# A minibinder for a resolvase/invertase-type recombinase

The target was the resolvase/invertase-type recombinase catalytic domain-containing protein from Bacillota.

Target sequence: MQKLKMAAYCRVSTDQEEQLLSYENQVNYYTNYISENPLYEYAGTYADEGISGTNTKKRDEFNRMIADCRAGKIDMIITKSISRFARNTLDCLNYVRELKDLGIGIIFEKENINNLRAKGEVLLTILSSLAQDESRSIS

Starting binder: MKLTRKEKIERLAEKFIEKSKENIKYIKEYGLSINIIDSFVVLFVDNLEVDDLEEFIKVVKKLIKKYGLEKELFGRIIKVLEEVLEERKKNQ

Structure prediction before any mutation:
Amino acid sequence: MQKLKMAAYCRVSTDQEEQLLSYENQVNYYTNYISENPLYEYAGTYADEGISGTNTKKRDEFNRMIADCRAGKIDMIITKSISRFARNTLDCLNYVRELKDLGIGIIFEKENINNLRAKGEVLLTILSSLAQDESRSIS
Amino acid sequence: MKLTRKEKIERLAEKFIEKSKENIKYIKEYGLSINIIDSFVVLFVDNLEVDDLEEFIKVVKKLIKKYGLEKELFGRIIKVLEEVLEERKKNQ
Repeated sequence: MQKLKMAAYCRVSTDQEEQLLSYENQVNYYTNYISENPLYEYAGTYADEGISGTNTKKRDEFNRMIADCRAGKIDMIITKSISRFARNTLDCLNYVRELKDLGIGIIFEKENINNLRAKGEVLLTILSSLAQDESRSIS
Repeated sequence: MKLTRKEKIERLAEKFIEKSKENIKYIKEYGLSINIIDSFVVLFVDNLEVDDLEEFIKVVKKLIKKYGLEKELFGRIIKVLEEVLEERKKNQ
């Protein structure tokens, strides 16, 4: 029986000293969480700088993780929350749909949602509603 | 035609209230985690700069009073908005 390949997606602090500790703590947490579950095989931790915001939009590790998903290297993603995963609701909606179409699960720990389970369709409904409002900006 | 900055913020705040009410309804109906509210708030205002976010929060507070909205859940929403504002001020 082949284990599911689970990756973690993380955001790390912009403070250099806190960033190293934050990264190491998150890697240790997810490595232990994933490795001690017989259903999963650890597929790596992908970490980008920053919590959220308009100041920086670098998502090199997120993009690498998505490419690995498309290449069949990842079966599941775990991340702390919806707001850590996406920059805005349209972005979140698009990736959640793509990953679902690939059969790849996303676990949002804080919200206690797996996108492939029954509540995943409700999440998509909420995200669709929210995404319409994000097209408006103050400019 | 153009809306002023103030009018744009007022429109956005009205929409935010409307969507917040809808999301609360979905959360209650389907037994979802209340933590979805927090993520909604963060995502909705991600593109607002500090000055716009500050004014947005003032308008949202006025609308909560105006419409007599539920104090517990909308109090949580205001708390999250203020935490986002404080975080962004630190990063200026």

Every structure and effect described here was computed rather than measured.

## The two ends of binder helix 2

Round 1 tested D46N, late in binder helix 2, where the aspartate only grazed target G53 and R87. The predicted effect was positive, and the variant became the parent sequence. N46 packed against target T54 and R87 and hydrogen-bonded to the R87 backbone. An amide can donate a hydrogen bond where a carboxylate cannot, which may explain the gain.

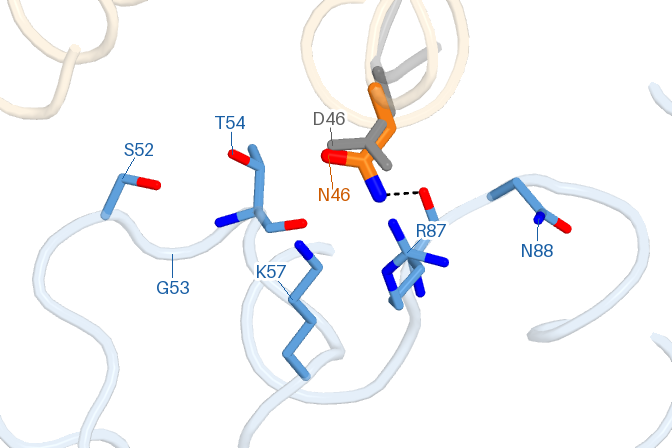
D46N near target G53, T54 and R87, with the old side chain gray, the new one orange and target residues blue. Each close-up shows one of several predicted models, with close polar atoms joined by dashes; the description keeps to bonds found in a majority of the models.

In round 2, S33W changed a serine that rested against target E111 from the loop before helix 2. The variant was expected to be a far weaker binder and was set aside. No reliable bound arrangement emerged, so crowding by the bulky indole remained only a plausible explanation.

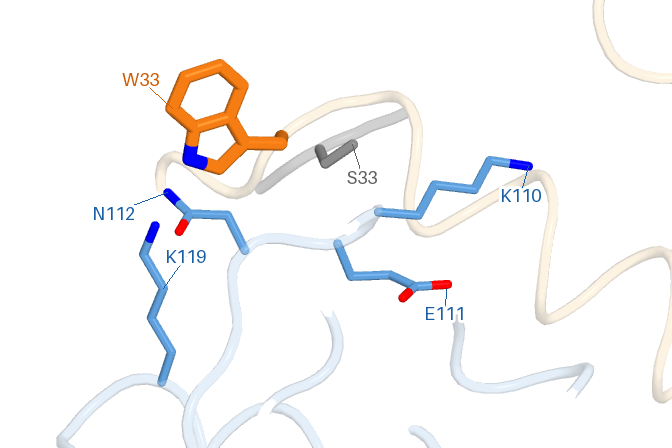
S33W with target K110, E111 and K119.

Round 3 made L32H in the same loop, where leucine lay against target K119 and V122. A large predicted loss ruled it out. Again the complex could not be modelled with confidence, but a polar ring may be a poor partner for valine and the hydrocarbon stem of lysine.

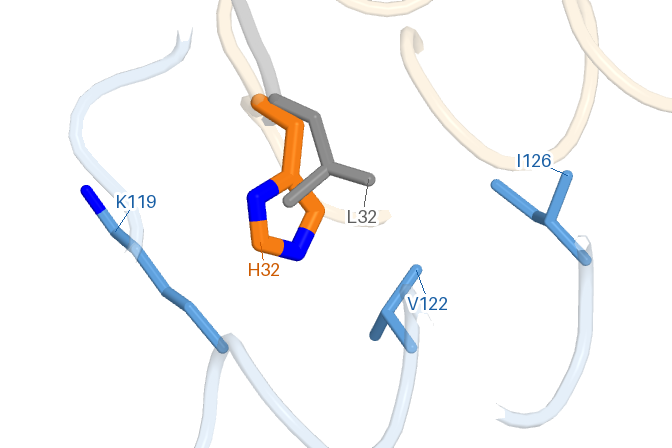
L32H with target K119, V122 and I126.

Round 4 introduced N46Q, lengthening the amide that met target T54 and R87. It was predicted to bind worse, so asparagine stayed. Q46 kept the hydrogen bond to the R87 backbone but exchanged target T54 for N88. Although binder K19 and Y26 gained contacts elsewhere, the shorter amide seemed to fit this loop better.

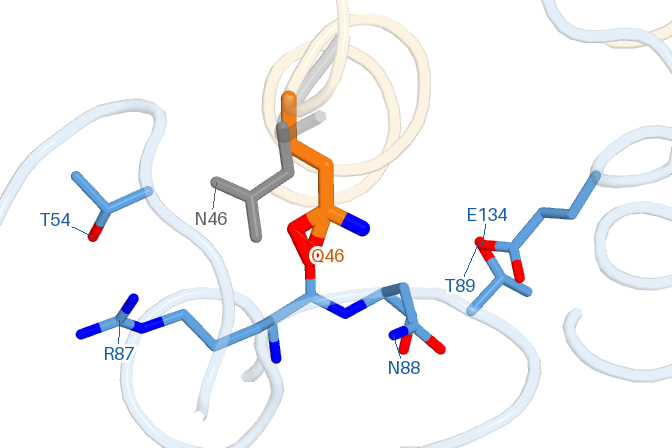
N46Q with target T54, R87 and N88.

## Hydrophobic side chains of helices 1 and 2

The substitution in round 5 was F40V, at a helix 2 phenylalanine that packed against target L130. It brought a predicted gain and was carried forward. Valine still met L130, while binder L43 picked up target T89 and C92, and binder N23 reached target I126. Binder E22 lost its hydrogen bond to target S129, and binder Y26 left I126. The smaller side chain may have let helix 2 settle more closely against the target.

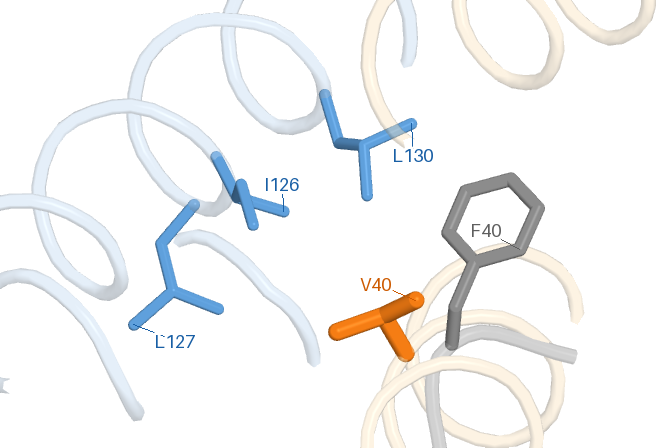
F40V with target I126, L127 and L130.

Round 6 tried F44K one turn further along, where the ring lay across target L130, D133 and E134. The predicted effect was negative, and the parent sequence was retained. Lysine hydrogen-bonded to the L130 backbone but formed no salt bridge with either acid, while binder I36 shifted from target I113 to L123. A single polar bond probably could not replace the ring's broad packing.

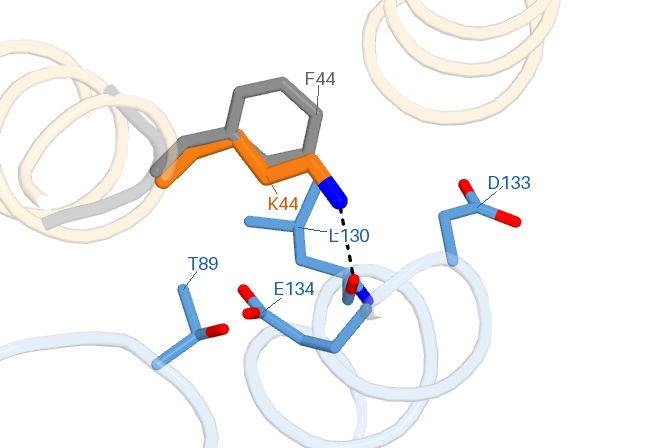
F44K with target L130, D133 and E134.

Round 7 combined Y30L/L43M. Binder Y30, ending helix 1, touched target V122, and binder L43 sat among target S83, A86, N88, T89 and C92. The pair was predicted to bind far worse and was dropped. L30 still met V122, while M43 gained target I82 and lost A86. These modest shifts did not explain so large a loss, and this round could not assign it to either substitution.

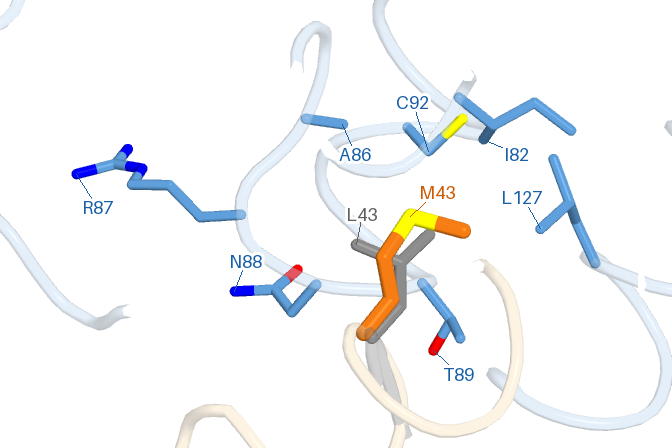
L43M with target I82, A86, N88, T89 and C92.

## The binder's outer positions and the approach to helix 2

In round 8, E83D shortened a glutamate in binder helix 4 that had no lasting target contact. Predicted binding was essentially unchanged, and E83 was kept. The aspartate likewise made no steady contact, so side-chain length probably mattered little here.

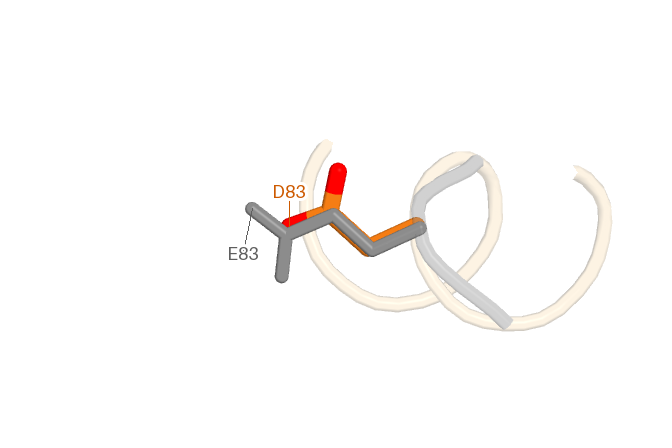
E83D, with no target residue close enough to show.

Round 9 placed G31E/S33E in the loop, where glycine brushed target K119 and serine packed against target E111. The predicted effect was neutral, and the pair was not adopted. Both glutamates kept those same contacts without forming a salt bridge, and binder S39 lost touch with target S83. Position 33 thus appeared to accept a longer, flexible side chain, at least in this pairing, though it had not accepted tryptophan.

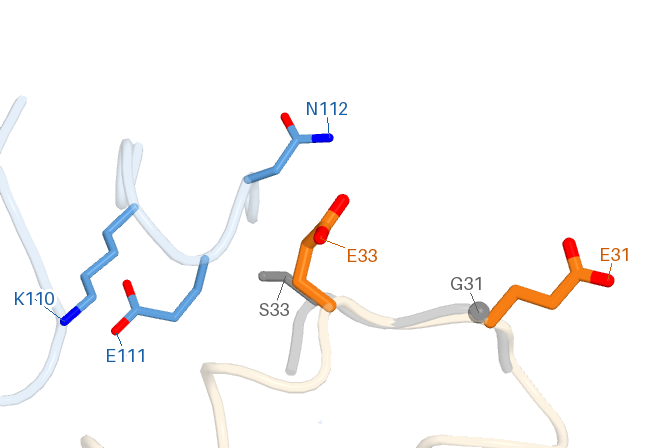
G31E/S33E, shown with target K110, E111 and N112.

Round 10 applied N35D/I36V at the start of helix 2. Binder N35 had hydrogen-bonded to the backbone of target K110 and packed against K110 and E111, while binder I36 touched target E111 and I113. The variant was expected to be a stronger binder and became the parent sequence.

Locally, D35 kept only packing against K110, and V36 only against E111. Elsewhere, binder K19 gained a hydrogen bond to the target S129 backbone, binder I27 reached target I126, and the binder G31 backbone bonded to target K119. The pair may have let helix 1 and the loop seat better, and an acid near K110 could also have helped, but neither substitution was tested alone.

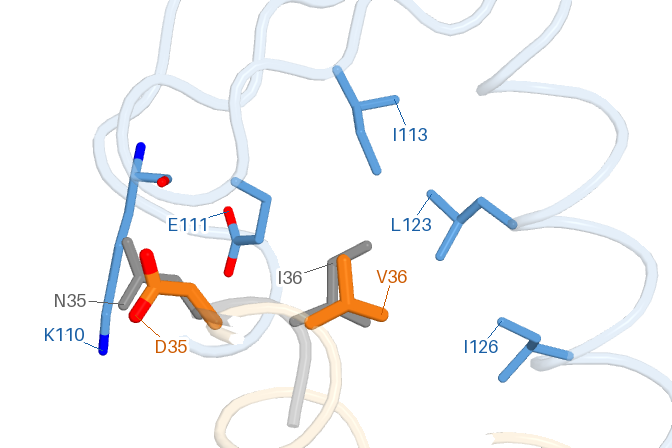
N35D/I36V with target K110, E111 and I113.

Round 11 made K2P in the binder's N-terminal loop, where lysine had no persistent contact with the target. Predicted binding held level, and lysine remained. Proline was also clear of the interface, where its rigidity presumably had little to act on.

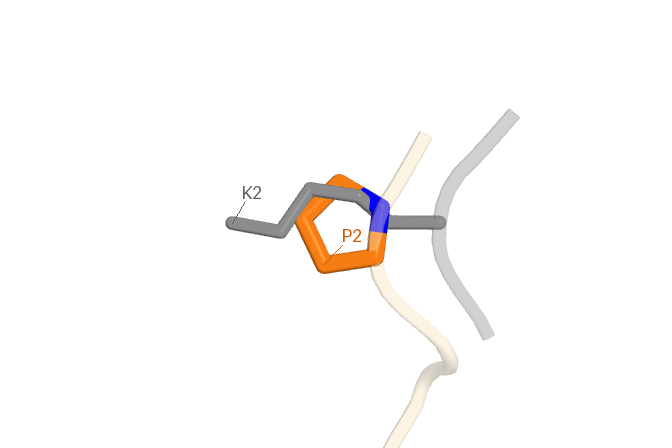
K2P, with no target residue near enough to draw.

K89R, in round 12, exchanged a helix 4 lysine that did not steadily touch the target. There was no appreciable predicted gain or loss, so the parent sequence stood. Arginine preserved the charge and found no partner either.

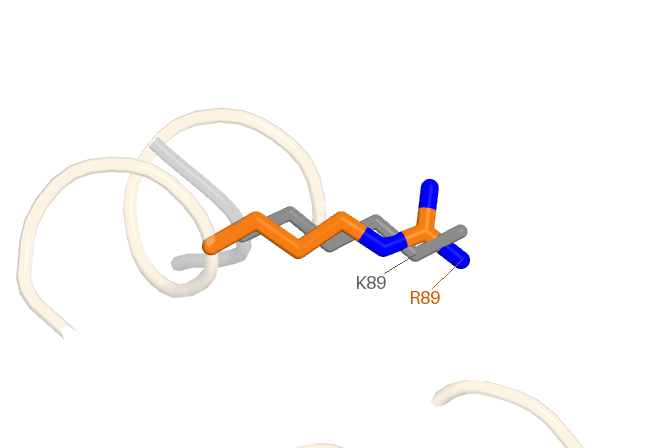
K89R, with no target residue in range.

## Along helix 2 and the tip of helix 1

Round 13 returned to the ring lying over target L130, D133 and E134 with F44R. The variant was predicted to bind worse and was discarded. R44 touched only L130. Binder K19 gained packing against D133 but lost its bond to the target S129 backbone, and binder I27 left target I126. As with lysine, the nearby acids did not appear to reward a positive charge enough to offset losing the ring.

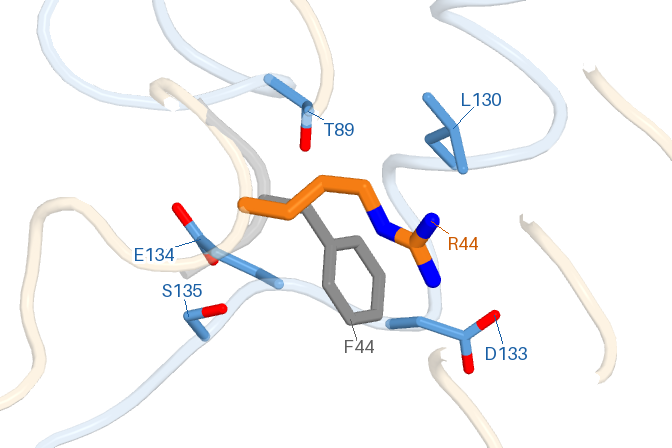
F44R with target L130, D133 and E134.

In round 14, D38Y replaced a helix 2 aspartate that only skimmed target K110. The predicted effect was negligible, and D38 stayed. Tyrosine found no steady partner, while binder V40 gained target I126 and binder S39 lost target S83. The added bulk probably pointed away from the interface.

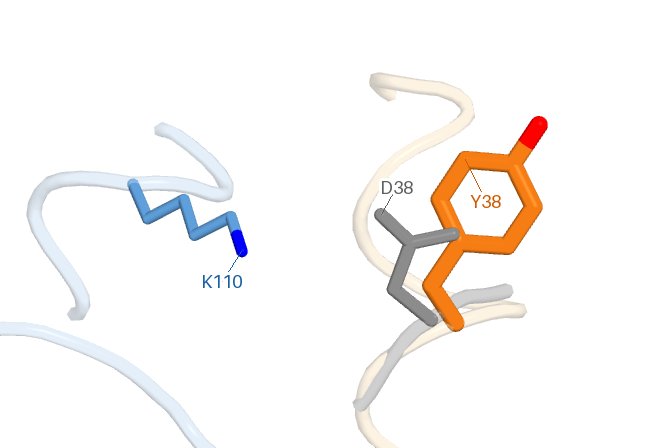
D38Y with target K110.

Round 15 tested L43M alone, at the leucine surrounded by target S83, A86, N88, T89 and C92. A predicted loss left leucine in place. Methionine reached target I82 but gave up T89, suggesting that a branched side chain filled this site better than a flexible, linear one. L43M had therefore probably contributed to the loss in round 7, although the parent sequence had since changed.

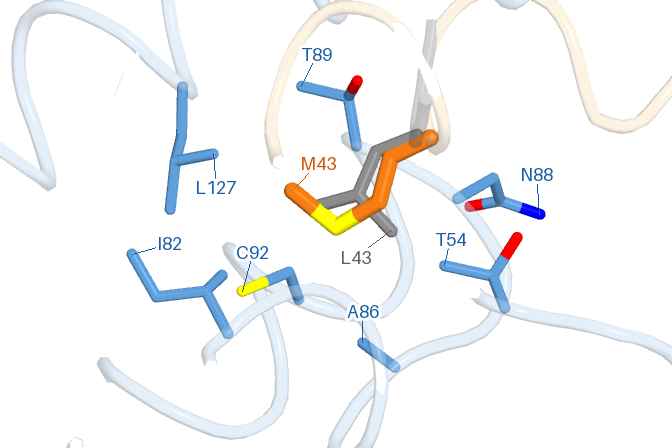
L43M with target I82, A86, N88, T89 and C92.

Round 16 used Y30G to remove the side chain resting on target V122. The variant was predicted to bind about as well as the parent sequence and was not taken forward. Glycine only brushed target K119 and V122, and the hydrogen bonds from binder K19 to the target S129 backbone and from binder G31 to K119 disappeared. Neither the ring nor those bonds seemed essential.

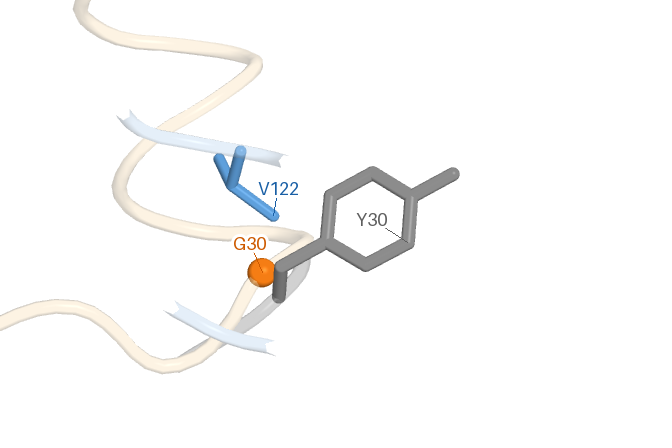
Y30G with target V122.

Round 17 added a methyl group with S39T, where the helix 2 serine packed against target I82 and S83 and hydrogen-bonded to target E111. The predicted effect was strongly negative, and serine was retained. Threonine kept I82 and the E111 bond but lost S83. Binder N23 and I27 also left target I126, and binder K19 lost its bond to the target S129 backbone. The methyl may have acted as a wedge at a close-fitting spot, disturbing helix 1 as well.

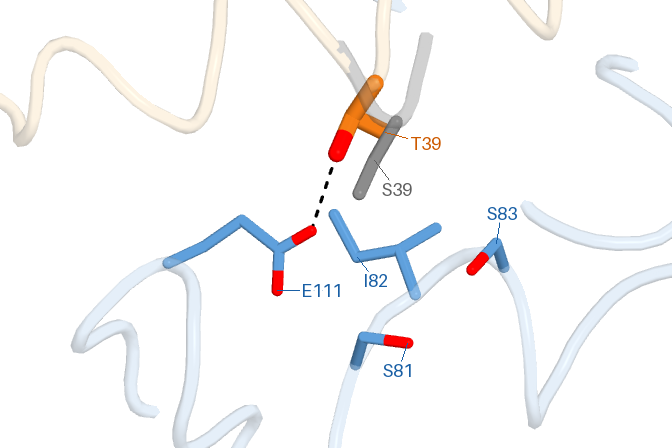
S39T with target I82, S83 and E111.

## The interface as a whole

The best design came from round 10 and carried N35D/I36V/F40V/D46N. It was expected to be a far stronger binder than the starting sequence, and its interface was modelled with confidence.

Final binder: MKLTRKEKIERLAEKFIEKSKENIKYIKEYGLSIDVIDSVVVLFVNNLEVDDLEEFIKVVKKLIKKYGLEKELFGRIIKVLEEVLEERKKNQ

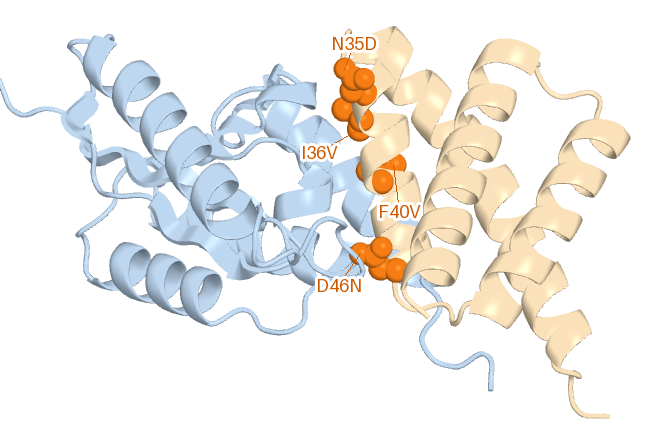
The final complex, with the target pale blue, the binder pale orange and the side chains that differ from the start as orange spheres.

The predictions favored a binder anchored by helix 2. They preferred a small serine at 39 bonding to target E111, a compact valine at 40 against target L130, and leucine at 43 among target S83, A86, N88, T89 and C92. They also favored phenylalanine at 44 across target L130, D133 and E134, and a short amide at 46 bonding to the target R87 backbone. D35 and V36 were favored as a pair, and L32 appeared important against target K119 and V122.

Helix 1 added contacts that were never tested by substitution, including binder K19 with target S129, Q132 and D133, and binder N23 and I27 with target I126. Binder positions 2, 38, 83 and 89 tolerated the changes tried, as did G31E/S33E and glycine at 30. The predictions argued against histidine at 32, tryptophan at 33, even one extra methyl at 39, methionine at 43, a basic side chain at 44 and a longer amide at 46.